# Edits to a nanobody directed at a cyclophilin TM1367-like protein

The target is a cyclophilin TM1367-like domain-containing protein from Thermoplasmata.

Target sequence: MDILCDVDGGISLKIRVREDATPTTEALLSALPFEGCASRWGDEVYFGAPFHTLLEEDARADMDVGEVAYWPDGDALALFFGKTPASIDDRPRAYSKCNVVGRMVSDPTILGAVRPGTRIRLSRL

Starting nanobody, numbered sequentially rather than by an antibody scheme: QVQLVESGGGSVQAGGSLRLSCAASGVTLSNSNIGWFRQAPGKQREFVAAIFTIRGGPYYADSVKGRFTITRDNAKNTMYLQMDSLKPEDTAVYYCNANDQDSESEEKNYWGQGTQVTVSS

Here is the predicted structure of the unmutated complex.
């Protein structure tokens, strides 16, 4: 299932939710639509999620460019598009394990233009 | 010009305490994601503690939870890491980190030069 991610200032991209349902993907889809306020952490955009789930068995901190994950510690979604402060090479890395919910099927490098404080909205296509 | 300057490192016996400081200039820590990382010899750099501008914090690596405390003094533009009940495995160079959220650029990520902490058994 694909969902829409709109960022104020004309940025729009699609997120493909992982096919194997998890408690986190179910919570995400049930909460749509919702808005958050973007923040940056290197080449990561993150924003608050209006749901809480527990850390899942397949959670990880090492990400690929384009992955979208839920961060249980802070109840936030993260869009990874490059190095973060936690990275040990050129790949994205979260500060702690996150539940992967999907990947961006649009070019994630467009997120480099996102400024902190910008409104971001997730909705069903 | 942004500078982050760590101080307060040193040697201590296991069970002891240290307080690290990181004084910032050229960046406002109250509008930054702030944190501490460490790197032991032959190991990859690892996350220790952070406070984020959204979803707040503080947040800790499991290995330090309950023993370490990150704080920020906005008036002094300084962050701290109180380290209690220190163990030999806490031996590392500690780096403060600030990721400025008051910017049009995603490249506003700053590191200190590091301060050595050595915990002897």
């Amino acid at each position: 299932m694909d969902i829409l991610c709109d960022v104020d200032g004309g940025i729009s991209l699609k997120i493909r939710v992982r096919e194997d349902a998890t408690p986190t993907t179910e919570a995400l889809l049930s909460a749509l639509p919702f808005e958050g306020c973007a923040s940056r952490w290197g080449d990561e955009v993150y924003f608050g999620a209006p749901f809480h789930t527990l850390l899942e068995e397949d959670a990880r901190a090492d990400m690929d460019v384009g992955e979208v994950a839920y961060w249980p510690d802070g109840d936030a979604l993260a869009l990874f598009f490059g190095k973060t402060p936690a990275s040990i090479d050129d790949r994205p890395r979260a500060y702690s394990k996150c539940n992967v919910v999907g990947r961006m099927v649009s070019d994630p490098t467009i997120l480099g233009a996102v400024r902190p404080g910008t409104r971001i909205r997730l909705s069903r296509l | 010009q942004v500078q982050l300057v760590e101080s307060g490192g040193g040697s201590v016996q296991a069970g002891g305490s240290l307080r690290l400081s990181c004084a910032a200039s050229g960046v406002t820590l109250s509008n930054s994601n702030i944190g501490w990382f460490r790197q032991a010899p032959g190991k990859q750099r690892e996350f220790v503690a952070a406070i984020f501008t959204i979803r707040g914090g503080p947040y800790y690596a499991d290995s330090v939870k309950g023993r370490f405390t990150i704080t920020r003094d906005n008036a002094k533009n300084t962050m701290y890491l109180q380290m209690d009940s220190l163990k030999p495995e806490d031996t590392a160079v500690y780096y403060c980190n600030a990721n400025d959220q008051d910017s049009e650029s995603e490249e506003k990520n700053y590191w200190g030069q590091g301060t050595q902490v050595t915990v002897s058994s």

All structures and binding outcomes here are computed predictions, and none comes from an experiment.

Variant 1. The binder receives arginine in place of Tyr59 in CDR2, with threonine in place of Asn97 and isoleucine in place of Ser103 in CDR3. Tyr59 rests on target Trp71, Asp73, Gly74 and Tyr95, while the other two only graze the target. Predicted binding is much weaker than for the starting sequence, which remains the working design. No reliable complex emerges. Losing the aromatic packing may contribute, but the edits cannot be separated.

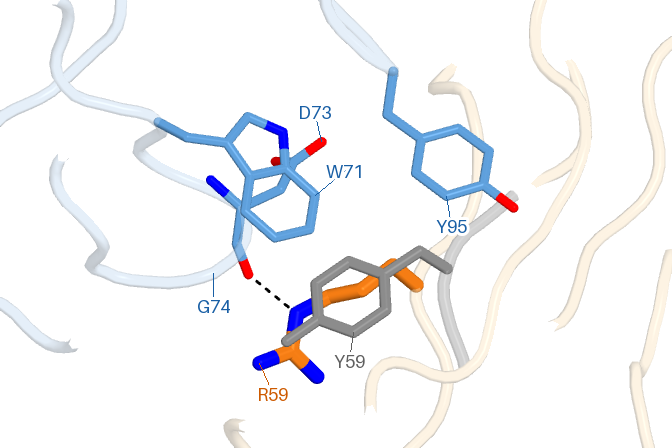
Arginine in place of Tyr59 near target Trp71, Asp73, Gly74 and Tyr95, with the old side chain gray, the new one orange and target residues blue. Dashes in these pictures mark polar contacts in a single prediction; some don't hold up in repeat predictions, and the text doesn't count them.

Variant 2. Tyrosine goes in place of Asn33, a CDR1 residue that lies against target Trp41 and hydrogen-bonds to Tyr46 and the Arg40 backbone. The calculation strongly disfavors the edit and finds no convincing pose. A bulky ring probably cannot reproduce the short amide's hydrogen bonds.

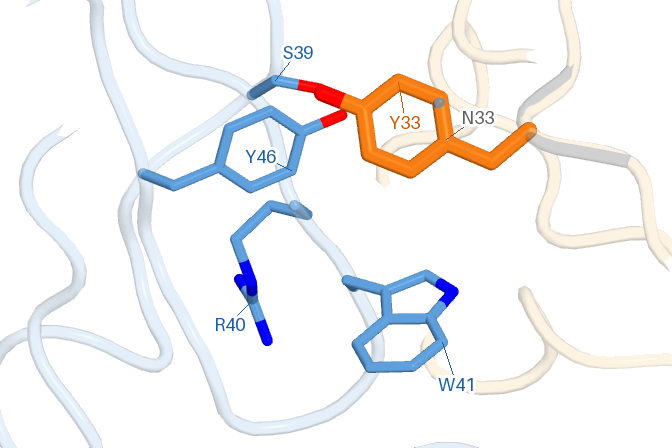
Tyrosine in place of Asn33, with target Ser39, Arg40, Trp41 and Tyr46.

Variant 3. The edit is isoleucine in place of Phe52, whose ring in CDR2 meets the target's aromatic Trp41, Trp71 and Tyr95. This variant scores far below the working design, and its placement is uncertain. A shorter, branched side chain likely fills the space between the rings poorly.

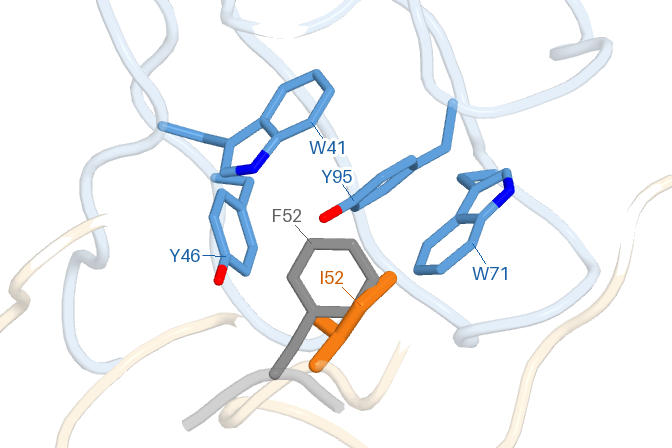
Isoleucine in place of Phe52, with target Trp41, Tyr46, Trp71 and Tyr95.

Variant 4. Tyrosine in place of Phe52 adds a hydroxyl to the ring facing those same target aromatics. The variant is predicted to bind far more weakly, with no dependable pose. Aromatic character alone seems insufficient, perhaps because the hydroxyl lacks room or a polar partner.

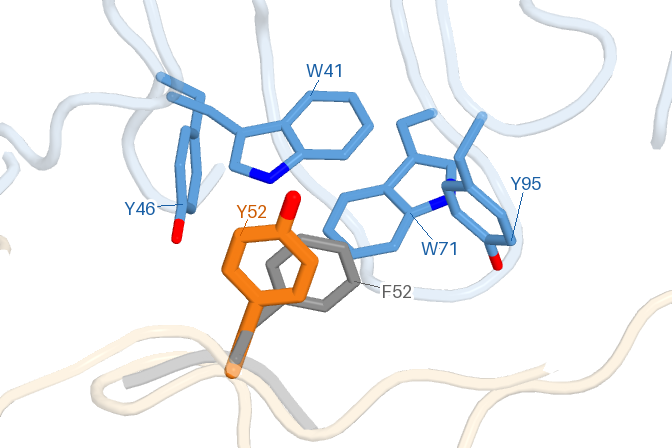
Tyrosine in place of Phe52, with target Trp41, Tyr46, Trp71 and Tyr95.

Variant 5. Methionine in place of Phe52 comes with two CDR3 edits, glycine in place of Gln101 and leucine in place of Glu104. Gln101 hydrogen-bonds to target Ser39 and the Arg40 backbone and touches Pro116, while Glu104 only brushes Arg115. Predicted binding is much weaker, and the complex is poorly defined. Altering the aromatic contact while removing a polar anchor is a plausible cause.

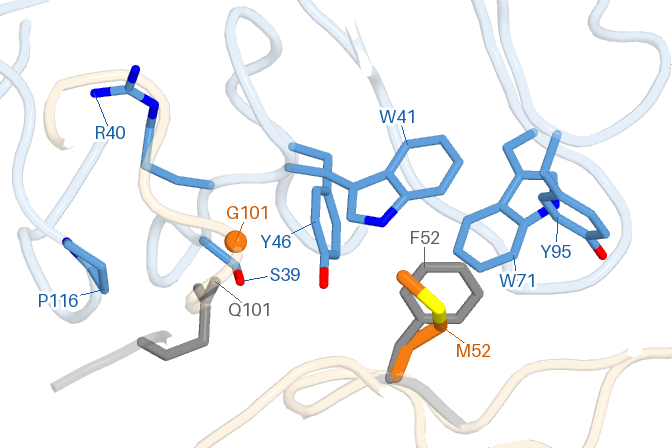
Methionine in place of Phe52 and glycine in place of Gln101, with target Ser39, Arg40, Trp41, Trp71 and Tyr95.

Variant 6. Arginine in place of Gln101 alters the binder's link to target Ser39, Arg40 and Pro116. The result scores below the working design. The nanobody docks differently, with Arg101 bonding to the backbone of target Ala94 and lying against the like-charged Arg93. The longer, charged side chain apparently cannot take over glutamine's role.

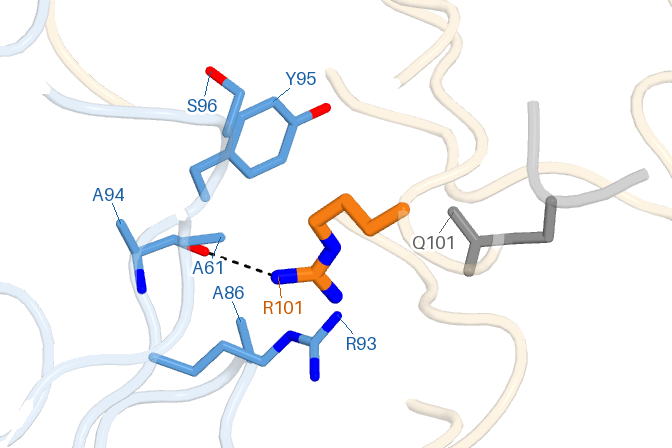
Arginine in place of Gln101, with target Arg93, Ala94 and Tyr95.

Variant 7. This variant has tryptophan in place of Phe52, arginine in place of Tyr59 and serine in place of Glu104. The first two original residues share target Trp71 and Tyr95, and the third skims Arg115. The combination is heavily disfavored by the calculation. No pose is trustworthy, possibly because both rings on this aromatic patch change together.

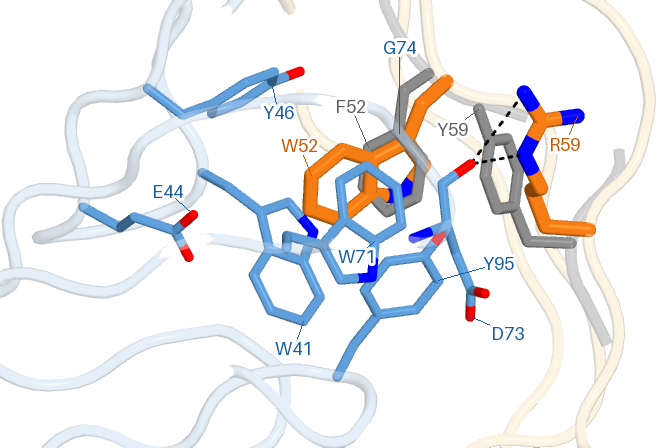
Tryptophan in place of Phe52 and arginine in place of Tyr59, with target Trp41, Trp71, Asp73 and Tyr95.

Variant 8. Methionine in place of Phe52, the partner of target Trp41, Trp71 and Tyr95, is now the sole edit. Predicted binding is weaker. Met52 keeps Trp71 and Tyr95 and reaches Tyr46, but loses Trp41. Its flexible, nonpolar chain seems to adapt better than isoleucine or tyrosine without matching the phenyl ring. The larger drop in variant 5 therefore probably involves the accompanying edits.

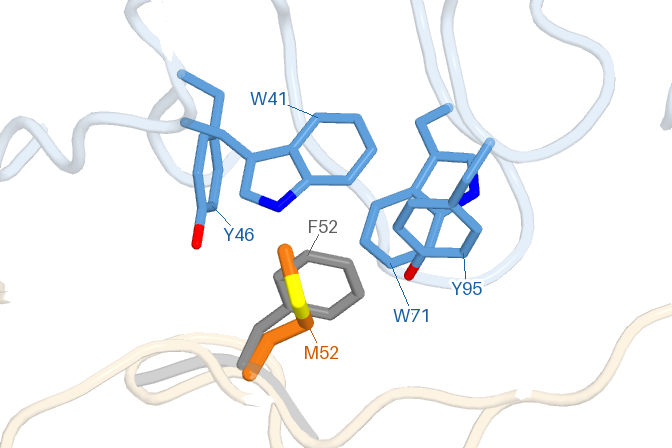
Methionine in place of Phe52, with target Trp41, Tyr46, Trp71 and Tyr95.

Variant 9. The edits are tyrosine in place of Phe52, glycine in place of Arg55 and lysine in place of Gln101. Arg55, in CDR2, lies along target Gly48 and Trp71 and bonds to the backbone of Gly74 and Asp75; the other two make the contacts described above. The variant scores far below the working design and has no credible docking. Tyr52 alone does likewise, so the other edits' effects are unknown.

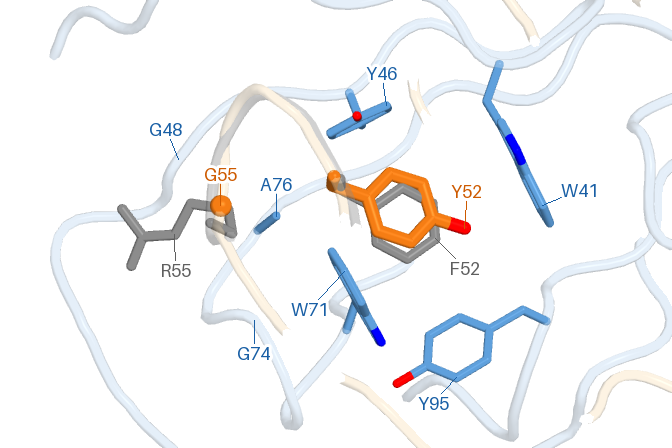
Tyrosine in place of Phe52 and glycine in place of Arg55, with target Trp41, Gly48, Trp71, Gly74 and Tyr95.

Variant 10. CDR3 takes tyrosine in place of Lys108, which has no persistent contact with the target. Predicted binding is much stronger, and this becomes the working design. Tyr108 packs against target Arg40 and Pro116. Elsewhere, binder Asn33 gains a hydrogen bond to Ser39 and packing with Tyr46, while binder Arg55 leaves Gly48 and Gly74 and forms a salt bridge with Glu44. The gain plausibly comes from covering unused surface and removing a positive charge near target Arg40.

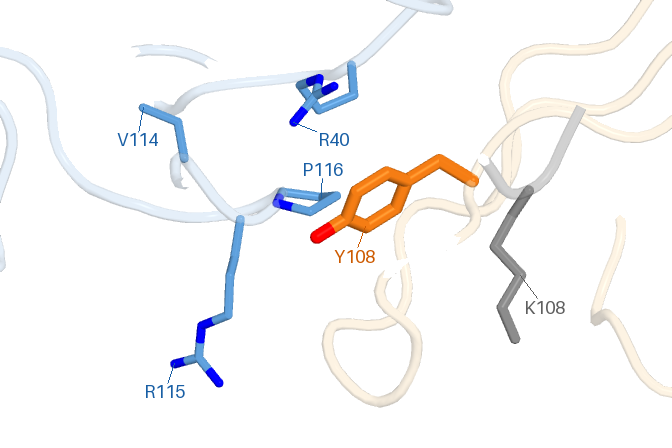
Tyrosine in place of Lys108, with target Arg40, Val114, Arg115 and Pro116.

Variant 11. Tyrosine in place of Arg55 joins lysine in place of Asp100 and tyrosine in place of Gln101. Arg55 now pairs with target Glu44 and contacts Tyr46, Trp71 and Ala76. Asp100 grazes target Pro116, and Gln101 bonds to Ser39 and Arg40. The calculation strongly disfavors this set and gives no settled pose. Losing polar links in both CDR2 and CDR3 may be responsible.

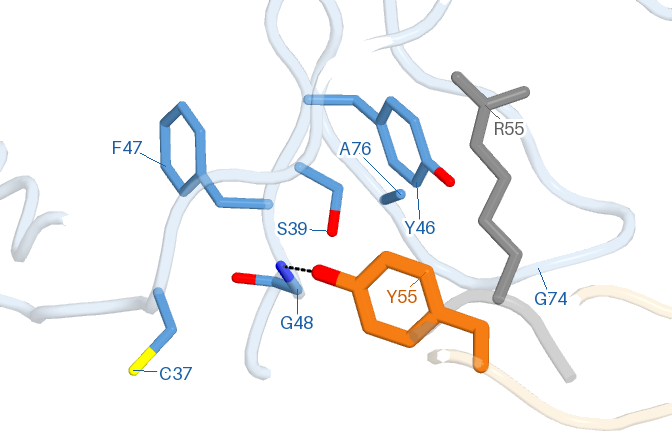
Tyrosine in place of Arg55, with target Tyr46, Gly48, Gly74 and Ala76.

Variant 12. The binder carries valine in place of Phe52, tryptophan in place of Asn97 and aspartate in place of Ser103. Phe52 now contacts target Trp41, Tyr46, Trp71 and Tyr95, Asn97 meets Pro85, and Ser103 skims Arg115. Binding is predicted to be far weaker, with no reliable pose. Valine may underfill the site as isoleucine seems to, though it is not tested alone.

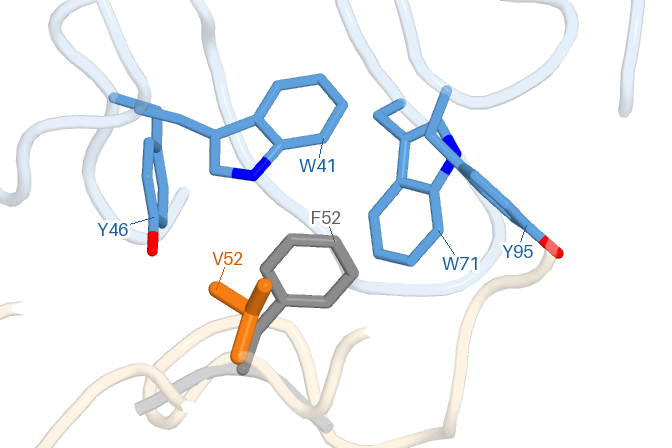
Valine in place of Phe52, with target Trp41, Tyr46, Trp71 and Tyr95.

Variant 13. Arginine goes in place of Asn99, a CDR3 residue that touches target Trp41 and hydrogen-bonds to the Gly42 backbone. The variant scores far below the working design. The nanobody shifts, bringing Arg99 against target Tyr95 and Ser96. The space beside Trp41 probably suits a compact amide better than a long cation.

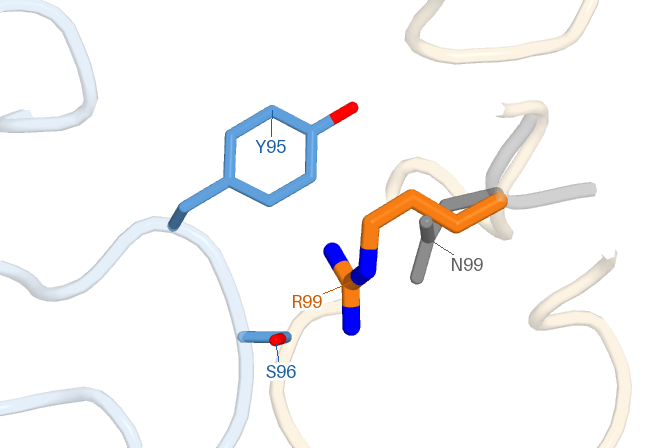
Arginine in place of Asn99, with target Tyr95 and Ser96.

Variant 14. The edit is isoleucine in place of Gln101, which bonds to target Ser39 and Arg40 and rests on Pro116. The variant is predicted to bind much more weakly. In an altered pose, Ile101 meets target Ala61 and Ser96. Both single edits here displace the binder, suggesting that glutamine's size and hydrogen bonding help set its orientation.

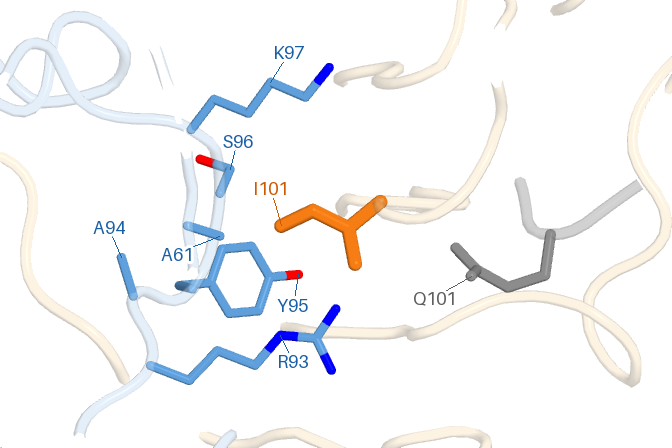
Isoleucine in place of Gln101, with target Ala61, Tyr95 and Ser96.

Variant 15. CDR2 receives tryptophan in place of Phe52, glutamate in place of Ile54 and valine in place of Tyr59. Ile54 lies on target Cys37, Ser39 and Tyr46, and the two rings share Trp71 and Tyr95. Predicted binding is much weaker, and no clear arrangement emerges. Disturbed ring packing and a charge at a previously nonpolar contact could each contribute.

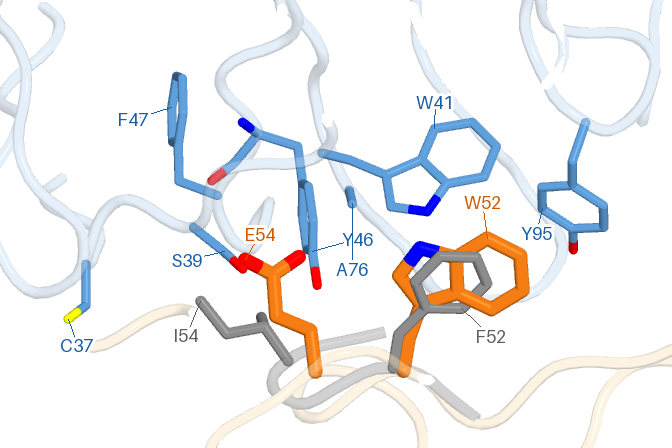
Tryptophan in place of Phe52 and glutamate in place of Ile54, with target Cys37, Ser39, Trp41, Tyr46 and Tyr95.

Variant 16. Proline in place of Phe52, glycine in place of Arg55 and aspartate in place of Gln101 alter the partners of the target's aromatic cluster, Glu44 and Ser39, respectively. The calculation strongly disfavors the variant. The pose changes, Pro52 and Gly55 make no lasting contact, and Asp101 forms a salt bridge with target Arg93. That ion pair apparently cannot offset the lost interactions.

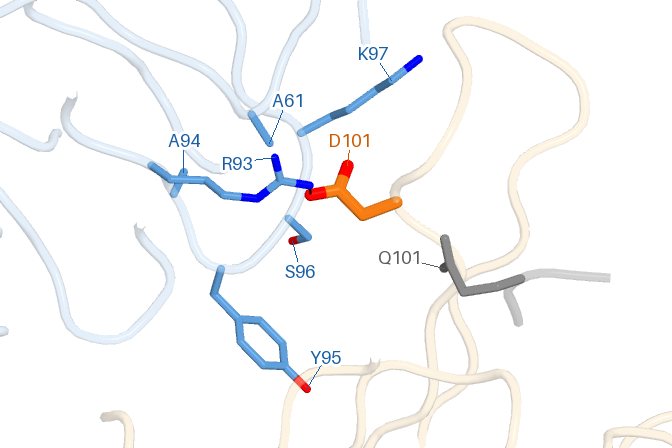
Aspartate in place of Gln101, with target Arg93, Ala94 and Tyr95.

Variant 17. Phenylalanine goes in place of Arg55, which pairs with target Glu44 and touches Tyr46, Trp71 and Ala76. The variant scores below the working design. Phe55 retains that packing and adds target Phe47, Gly48 and Gly74, and the binder's Ser103 backbone gains a bond to Arg115. However, the salt bridge disappears, and binder Asn33 and Phe52 lose some packing. Broader nonpolar contact seems a poor trade for arginine's polar interactions.

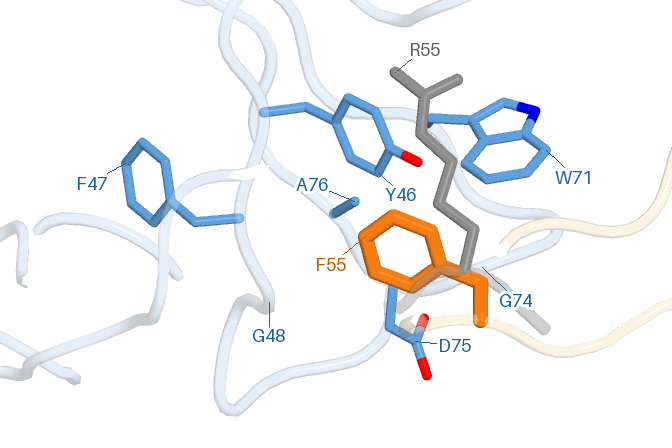
Phenylalanine in place of Arg55, with target Tyr46, Phe47, Gly48, Trp71, Gly74 and Ala76.

Variant 18. The edits are leucine in place of Thr53, leucine in place of Ile54 and valine in place of Tyr108. Thr53 hydrogen-bonds to target Ser39, Ile54 contacts Cys37, Ser39 and Tyr46, and Tyr108 covers Arg40 and Pro116. The variant is predicted to bind more tightly and becomes the working design. Leu53 only grazes target Tyr46, Leu54 has no steady partner, and Val108 keeps Arg40. Binder Arg55 regains backbone bonds to Gly74 and Asp75, while Asn33 loses some contacts. The edited residues' reduced contacts do not explain the gain, and no single edit can be credited.

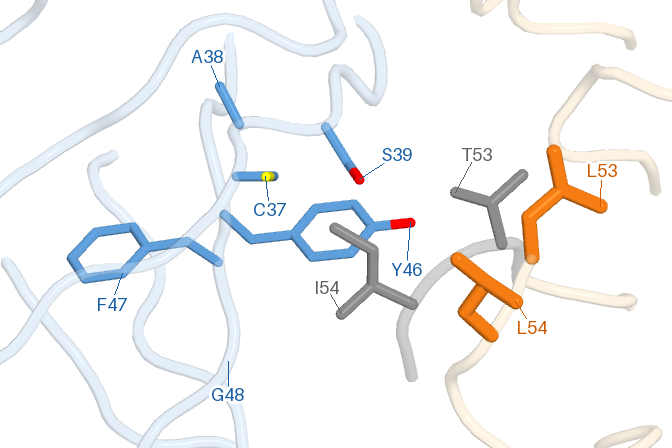
Leucine in place of Thr53 and of Ile54, with target Cys37, Ser39, Tyr46 and Phe47.

Variant 18 is the best design overall, differing from the start by Leu53, Leu54 and Val108. It has a confidently modelled interface and much stronger predicted binding than the starting nanobody.

Final sequence: QVQLVESGGGSVQAGGSLRLSCAASGVTLSNSNIGWFRQAPGKQREFVAAIFLLRGGPYYADSVKGRFTITRDNAKNTMYLQMDSLKPEDTAVYYCNANDQDSESEEVNYWGQGTQVTVSS

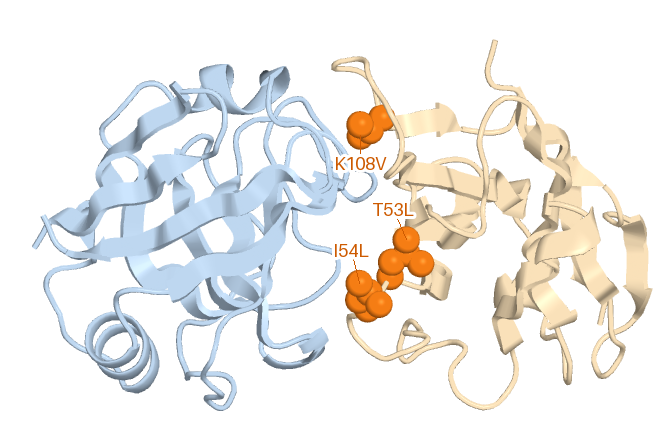
The final complex, with the target pale blue, the binder pale orange and side chains that differ from the start as orange spheres.

The predictions favor a binder that presents phenylalanine at position 52 to target Trp41, Trp71 and Tyr95. Tyr59 shares this patch, although it is only ever edited alongside other positions. Around it, the calculation prefers the binder's amides Asn33, Asn99 and Gln101, which bond to the target backbone at Arg40 and Gly42, and Arg55, which can reach either Glu44 or the backbone of Gly74 and Asp75. The binder's unedited framework residues Phe37, Arg45 and Trp111 engage the target loop around Pro85.

At binder position 108, the favored designs place an uncharged side chain, tyrosine or valine, against target Arg40, and positions 53 and 54 tolerate leucine in combination with Val108. The predictions argue against replacing Phe52 even with a close relative, exchanging the amides for bulky, charged or nonpolar side chains, or giving up the polar contacts of Arg55 for extra packing.